Engineer: The target is a co-chaperone DjlA N-terminal domain-containing protein from Myxococcota.

Target sequence: MEEHQEAMVKSLVAVAWADGRMDGEETEVIEALLGAFEIEGDDAEAVREFAKEPKKLEDVPITDLSASDRRLLLQHAVILTFIDGEQSETERKILADLIARLHIPEAEAKSLLEAAEARAKRLLDLL

Starting minibinder: NLSKKEVIDEFFVRAIVYIRAIRKTKRELERQGISKEERKEIISRLKKEFKRNLKIAREELRRQQ

Backbone model:
Amino acid sequence: MEEHQEAMVKSLVAVAWADGRMDGEETEVIEALLGAFEIEGDDAEAVREFAKEPKKLEDVPITDLSASDRRLLLQHAVILTFIDGEQSETERKILADLIARLHIPEAEAKSLLEAAEARAKRLLDLL
Amino acid sequence: NLSKKEVIDEFFVRAIVYIRAIRKTKRELERQGISKEERKEIISRLKKEFKRNLKIAREELRRQQ
Repeated sequence: MEEHQEAMVKSLVAVAWADGRMDGEETEVIEALLGAFEIEGDDAEAVREFAKEPKKLEDVPITDLSASDRRLLLQHAVILTFIDGEQSETERKILADLIARLHIPEAEAKSLLEAAEARAKRLLDLL
Repeated sequence: NLSKKEVIDEFFVRAIVYIRAIRKTKRELERQGISKEERKEIISRLKKEFKRNLKIAREELRRQQ
């Protein structure tokens, strides 16, 4: 697993924990991340171990993300926060904290959020 | 041809849509009063079907690459 993939996956785990989407009886979010990133073997087990305990965004090696990966992370995090329905104020605060930690300029972050939210509503509300 | 990032995005979205569908199904079965044991069976079948469909989609994508 490359360092930028590790930072990406761990950041999404931290978002899932902060959002309350980590069900102790169900590991669907973790397995979805591993599947999407095609992470297997010892690397997958390391991610599963990382995900066993609650995480905060400060626990993540965010400095390994490129500028484009930071934007991708934000887009994925938005979709993840819609997993059980529409966003609450709690999810919006988590995304604001993420944007601040990623050093994404406010105007660009607003544009990315609007696009990602529209995409999430289109893809997920059809369910 | 899809880039690596586009492949990741595609399968991430598929996985999130699946989890949302599973959780929505769980809530609906509970609302209907379906027994815990029967709910587990229904959800297990849905998880197996998704895993099979994901594997097929991955194999098809690899043939295109």

Analyst: Every structure and binding effect discussed here is predicted rather than measured.

Engineer: In what direction, if any, would A to S at binder position 15 plus I to N at position 19 move binding?

Analyst: Downward, by prediction. Both sit on the first helix. S15 still meets target A32, while N19 keeps target E28 and I83 but loses V29. Polar groups probably suit this largely nonpolar patch poorly, though neither substitution can be blamed alone.

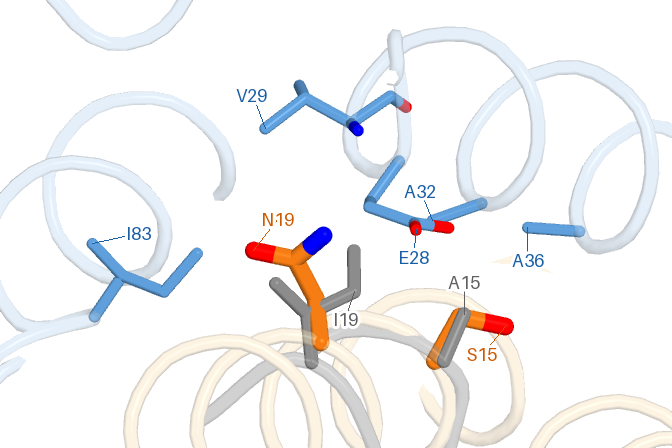
A to S at position 15 and I to N at position 19, with old side chains gray, new ones orange, and target residues including V29, A32 and I83 blue. Here and below, any dashes link polar atoms that lie close in one sampled model; only those that persist from model to model count as bonds in the text.

Engineer: Would K to R at position 26 count as affinity-maturing?

Analyst: No, predicted affinity stays about flat. This first-helix residue trades a salt bridge with target E26 for one with E28, plausibly an even exchange. The starting design remains the current lead.

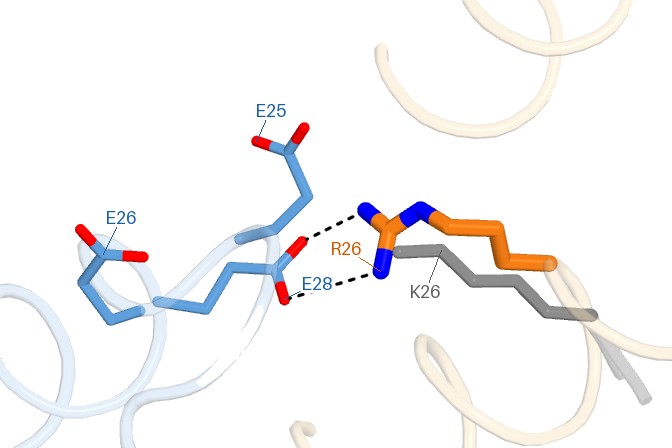
K to R at position 26, with target E25, E26 and E28.

Engineer: Any binding benefit from R to I at position 58?

Analyst: None. It's a predicted liability. From the second helix, R58 forms a salt bridge with target E38 and hydrogen bonds to the backbone of G35 and A36. An isoleucine side chain can do neither, which may explain the loss, but the variant cannot be placed reliably on the target.

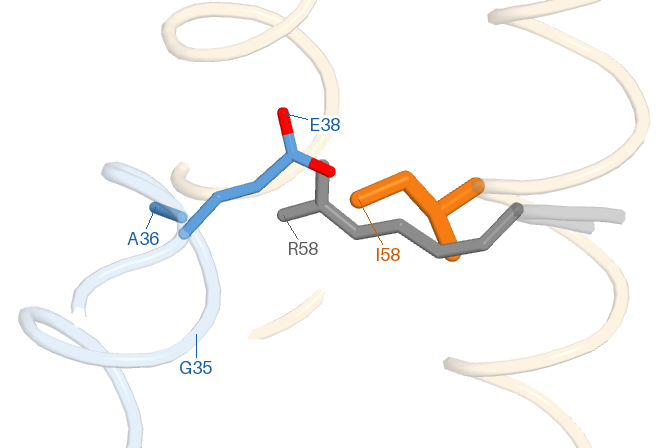
R to I at position 58, overlaid on the earlier pose, with target G35, A36 and E38.

Engineer: Assess whether Y to R at position 18 damages binding.

Analyst: It doesn't; modelled binding is about the same. Neither side chain keeps a consistent target contact from this first-helix position, and tyrosine stays.

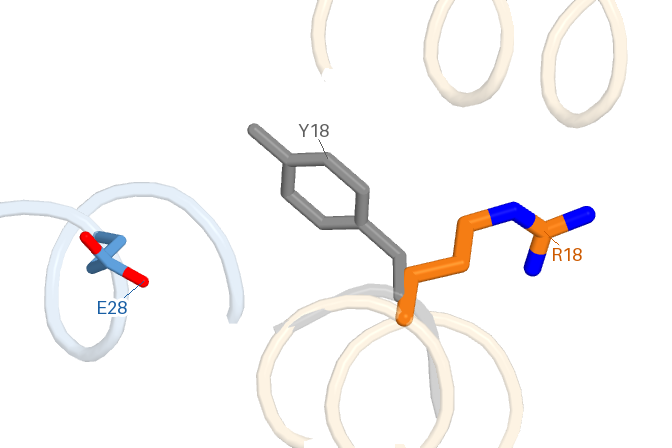
Y to R at position 18, with target E28.

Engineer: Which way would F to R at position 12 plus R to V at position 58 move binding?

Analyst: Sharply downward, the prediction says. Binder F12 lies against target L33, A36, H76 and I79, a mostly hydrophobic site where a charge would probably be costly. Valine also cannot replace binder R58's polar bonds. The variant's placement is uncertain, as is each substitution's share of the loss.

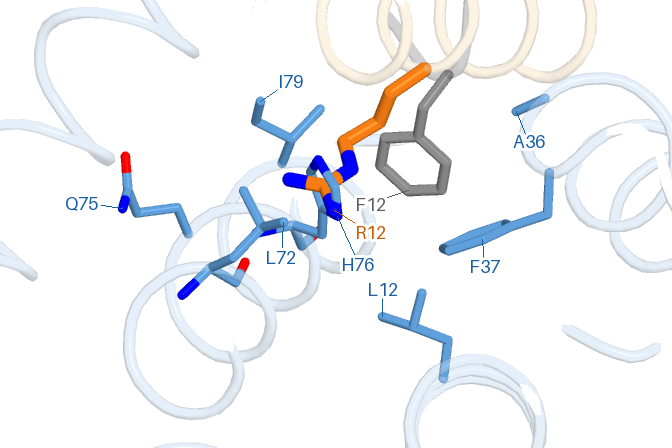
F to R at position 12, overlaid on the earlier pose, with target residues including A36, H76 and I79.

Engineer: Would K to L at position 5 mature affinity?

Analyst: Yes, predicted affinity rises, and this becomes the current lead. Early in the first helix, K5 hydrogen-bonds to target S68, pairs with D69 and rests against L72. Leucine only grazes them, but binder I8 gains contact with target A36 and L72, and binder F11 with target G35. Better packing nearby may outweigh the lost polar bonds, which often contribute little when exposed to water.

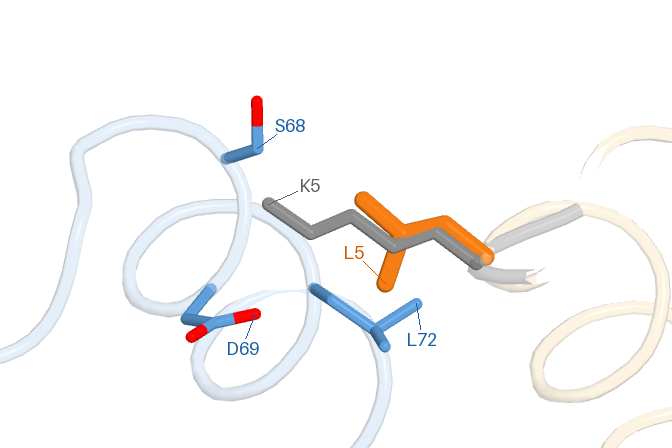
K to L at position 5, with target S68, D69 and L72.

Engineer: Any benefit from I to V at position 22?

Analyst: Yes, a predicted benefit, so V22 joins L5 in the current lead. This first-helix contact moves from target E25 to E28. Binder Y18 now reaches target E28 and A32, and binder I16 reaches target L123, although binder I8, F11 and F12 lose some contact. The smaller side chain may let the helix settle differently.

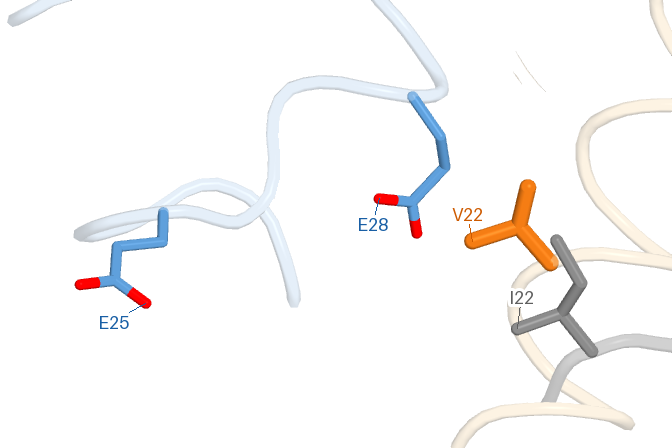
I to V at position 22, with target E25 and E28.

Engineer: Does I to L at position 19 damage binding?

Analyst: It does; predicted binding suffers badly. Leucine keeps target E28, V29 and I83 but loses A32, and binder Y18 and V22 both lose target E28. Since leucine is similarly hydrophobic, isoleucine's shape, branched close to the backbone, seems to matter.

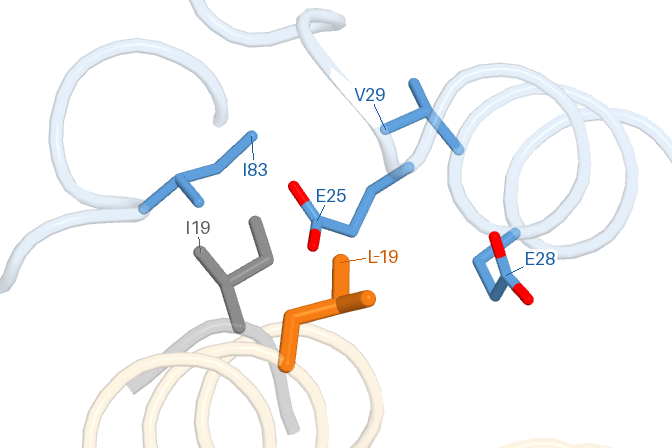
I to L at position 19, with the old binder overlaid on the new pose beside target E25, E28, V29 and I83.

Engineer: Where would I to M at position 16 take binding?

Analyst: Far downward, as modelled. Midway along the first helix, both side chains touch target I79 and I83, but methionine exchanges L123 for L80. Binder L5 also loses target S68, and binder D9 loses target L72. A longer, more flexible chain may fit this hydrophobic patch less snugly.

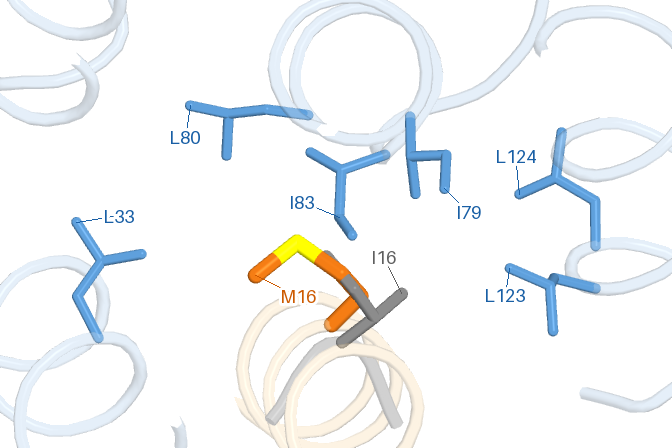
I to M at position 16, with target residues including I79, L80, I83 and L123.

Engineer: Would I to Y at position 8 plus F to L at position 50 be affinity-maturing?

Analyst: No, the pair greatly erodes predicted affinity. On the first helix, Y8 keeps target F37 and adds A36. On the second, L50 loses phenylalanine's contact with target A32. The binder also shifts its pose, which could reflect added bulk at one site, lost support at the other, or both.

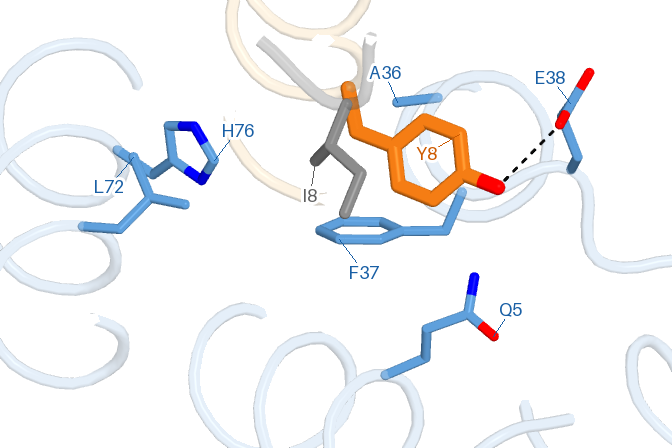
I to Y at position 8, with target residues including A36 and F37.

Engineer: Any benefit from I to L at position 8 together with I to M at position 16?

Analyst: None. The pair is a computed liability. M16 again trades target L123 for L80, while L8 keeps target F37 and adds H76. The loss is smaller than with M16 alone, so leucine seems to compensate partly, though its effect without M16 is unknown.

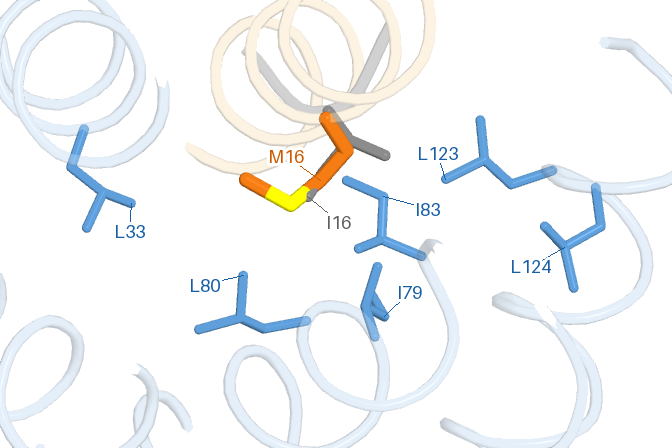
I to M at position 16 in the paired variant, with target residues including I79, L80 and L123.

Engineer: Assess whether I to E at position 8 plus R to H at position 27 damages binding.

Analyst: It does; binding is expected to suffer. E8 keeps target F37 and gains a hydrogen bond to H76, but puts a charge beside a nonpolar ring. Late in the first helix, H27 escapes arginine's proximity to the positive target R21 but loses its salt bridge with D84. Either substitution could be responsible.

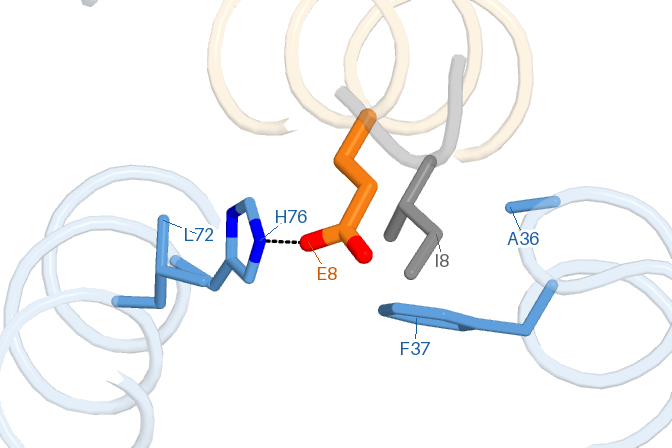
I to E at position 8, with target A36, F37, L72 and H76.

Engineer: In what direction would A to L at position 15 move binding?

Analyst: Steeply downward, by prediction. Leucine still meets target A32, but binder L5, D9 and I16 lose target S68, L72 and L123, respectively. There is probably little room here, so a larger residue may disturb packing along the helix.

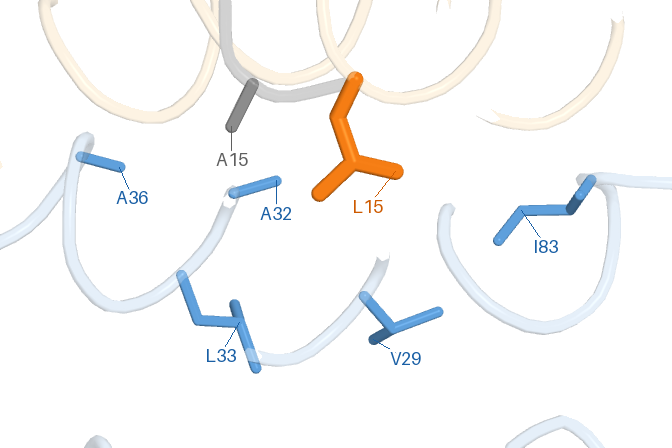
A to L at position 15, with target residues including V29, A32 and L33.

Engineer: Is R to I at position 23 an affinity-maturing substitution?

Analyst: No, computed affinity stays roughly level, and arginine is retained. On the first helix, R23 forms salt bridges with target D19, E28 and D84 but sits near the like-charged R21. Isoleucine instead touches target E25 and I83. New packing and reduced repulsion may offset the lost bridges.

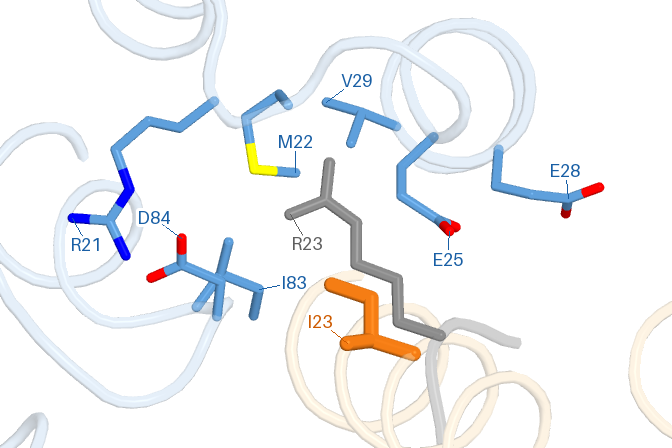
R to I at position 23, with target residues including R21, E25, I83 and D84.

Engineer: Any benefit from R to N at position 20 plus K to N at position 47?

Analyst: Yes, a predicted benefit, and both enter the current lead. On the first helix, N20 keeps the hydrogen bond to target I83's backbone and the contact with L127, but gives up L124. On the second, N47 stays against target E31 and adds a hydrogen bond to T27. Shorter polar side chains may sacrifice less freedom on binding, though neither earns the credit alone.

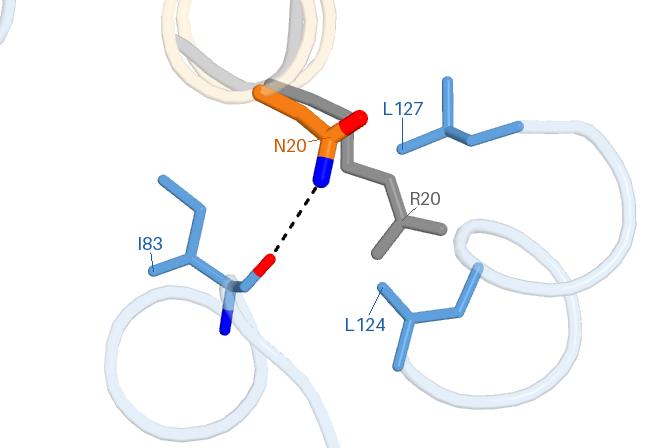
R to N at position 20, with target I83, L124 and L127.

Engineer: Does N to L at position 20 plus R to K at position 23 damage binding?

Analyst: It does; modelled binding suffers severely. L20 touches target I83, L124 and L127 but loses the hydrogen bond to I83's backbone. K23 keeps the salt bridge with target D84, swaps E26 and E28 for E25, and loses the hydrogen bond to R21's backbone. Those backbone bonds may matter, but the two effects cannot be separated.

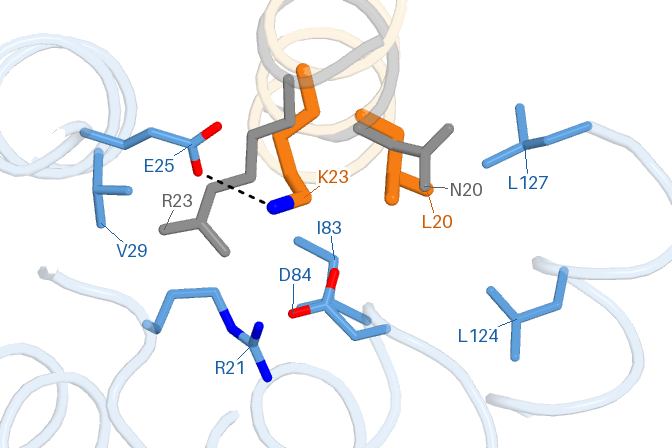
N to L at position 20 and R to K at position 23, with target residues including R21, E25, I83 and D84.

Engineer: Which design comes out best overall?

Analyst: The one carrying K to L at position 5, R to N at position 20, I to V at position 22 and K to N at position 47. It is predicted to bind far better than the start, with a confidently modelled interface.

Final sequence: NLSKLEVIDEFFVRAIVYINAVRKTKRELERQGISKEERKEIISRLNKEFKRNLKIAREELRRQQ

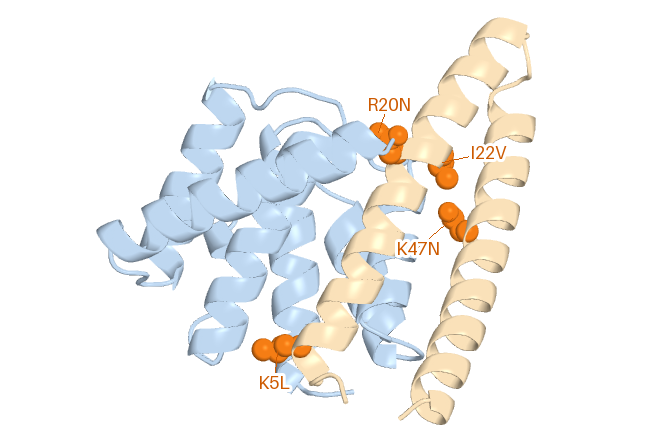
The final complex, with the target pale blue, the binder pale orange and side chains that differ from the start as orange spheres.

Engineer: What does this target want from a binder?

Analyst: The predictions favor a closely fitted hydrophobic face on the first helix: an aromatic F12 against target L33, H76 and I79, a small A15 against target A32, and isoleucines at 16 and 19 around target I83. Toward the ends of that face, they prefer leucine at 5 and valine at 22.

Polar contacts surround this core. Binder D9 engages target H76 and R119, and binder R58 holds target E38 and the nearby backbone. Asparagines at 20 and 47 are favored as a pair, while positions 18, 23 and 26 each tolerate the lone substitution tried.

The predictions argue against extra bulk at 15, methionine at 16, leucine at 19 and a nonpolar replacement for R58. Paired variants also caution, less directly, against polar or charged residues on the hydrophobic face. At its center, side-chain shape appears to matter as well as hydrophobicity.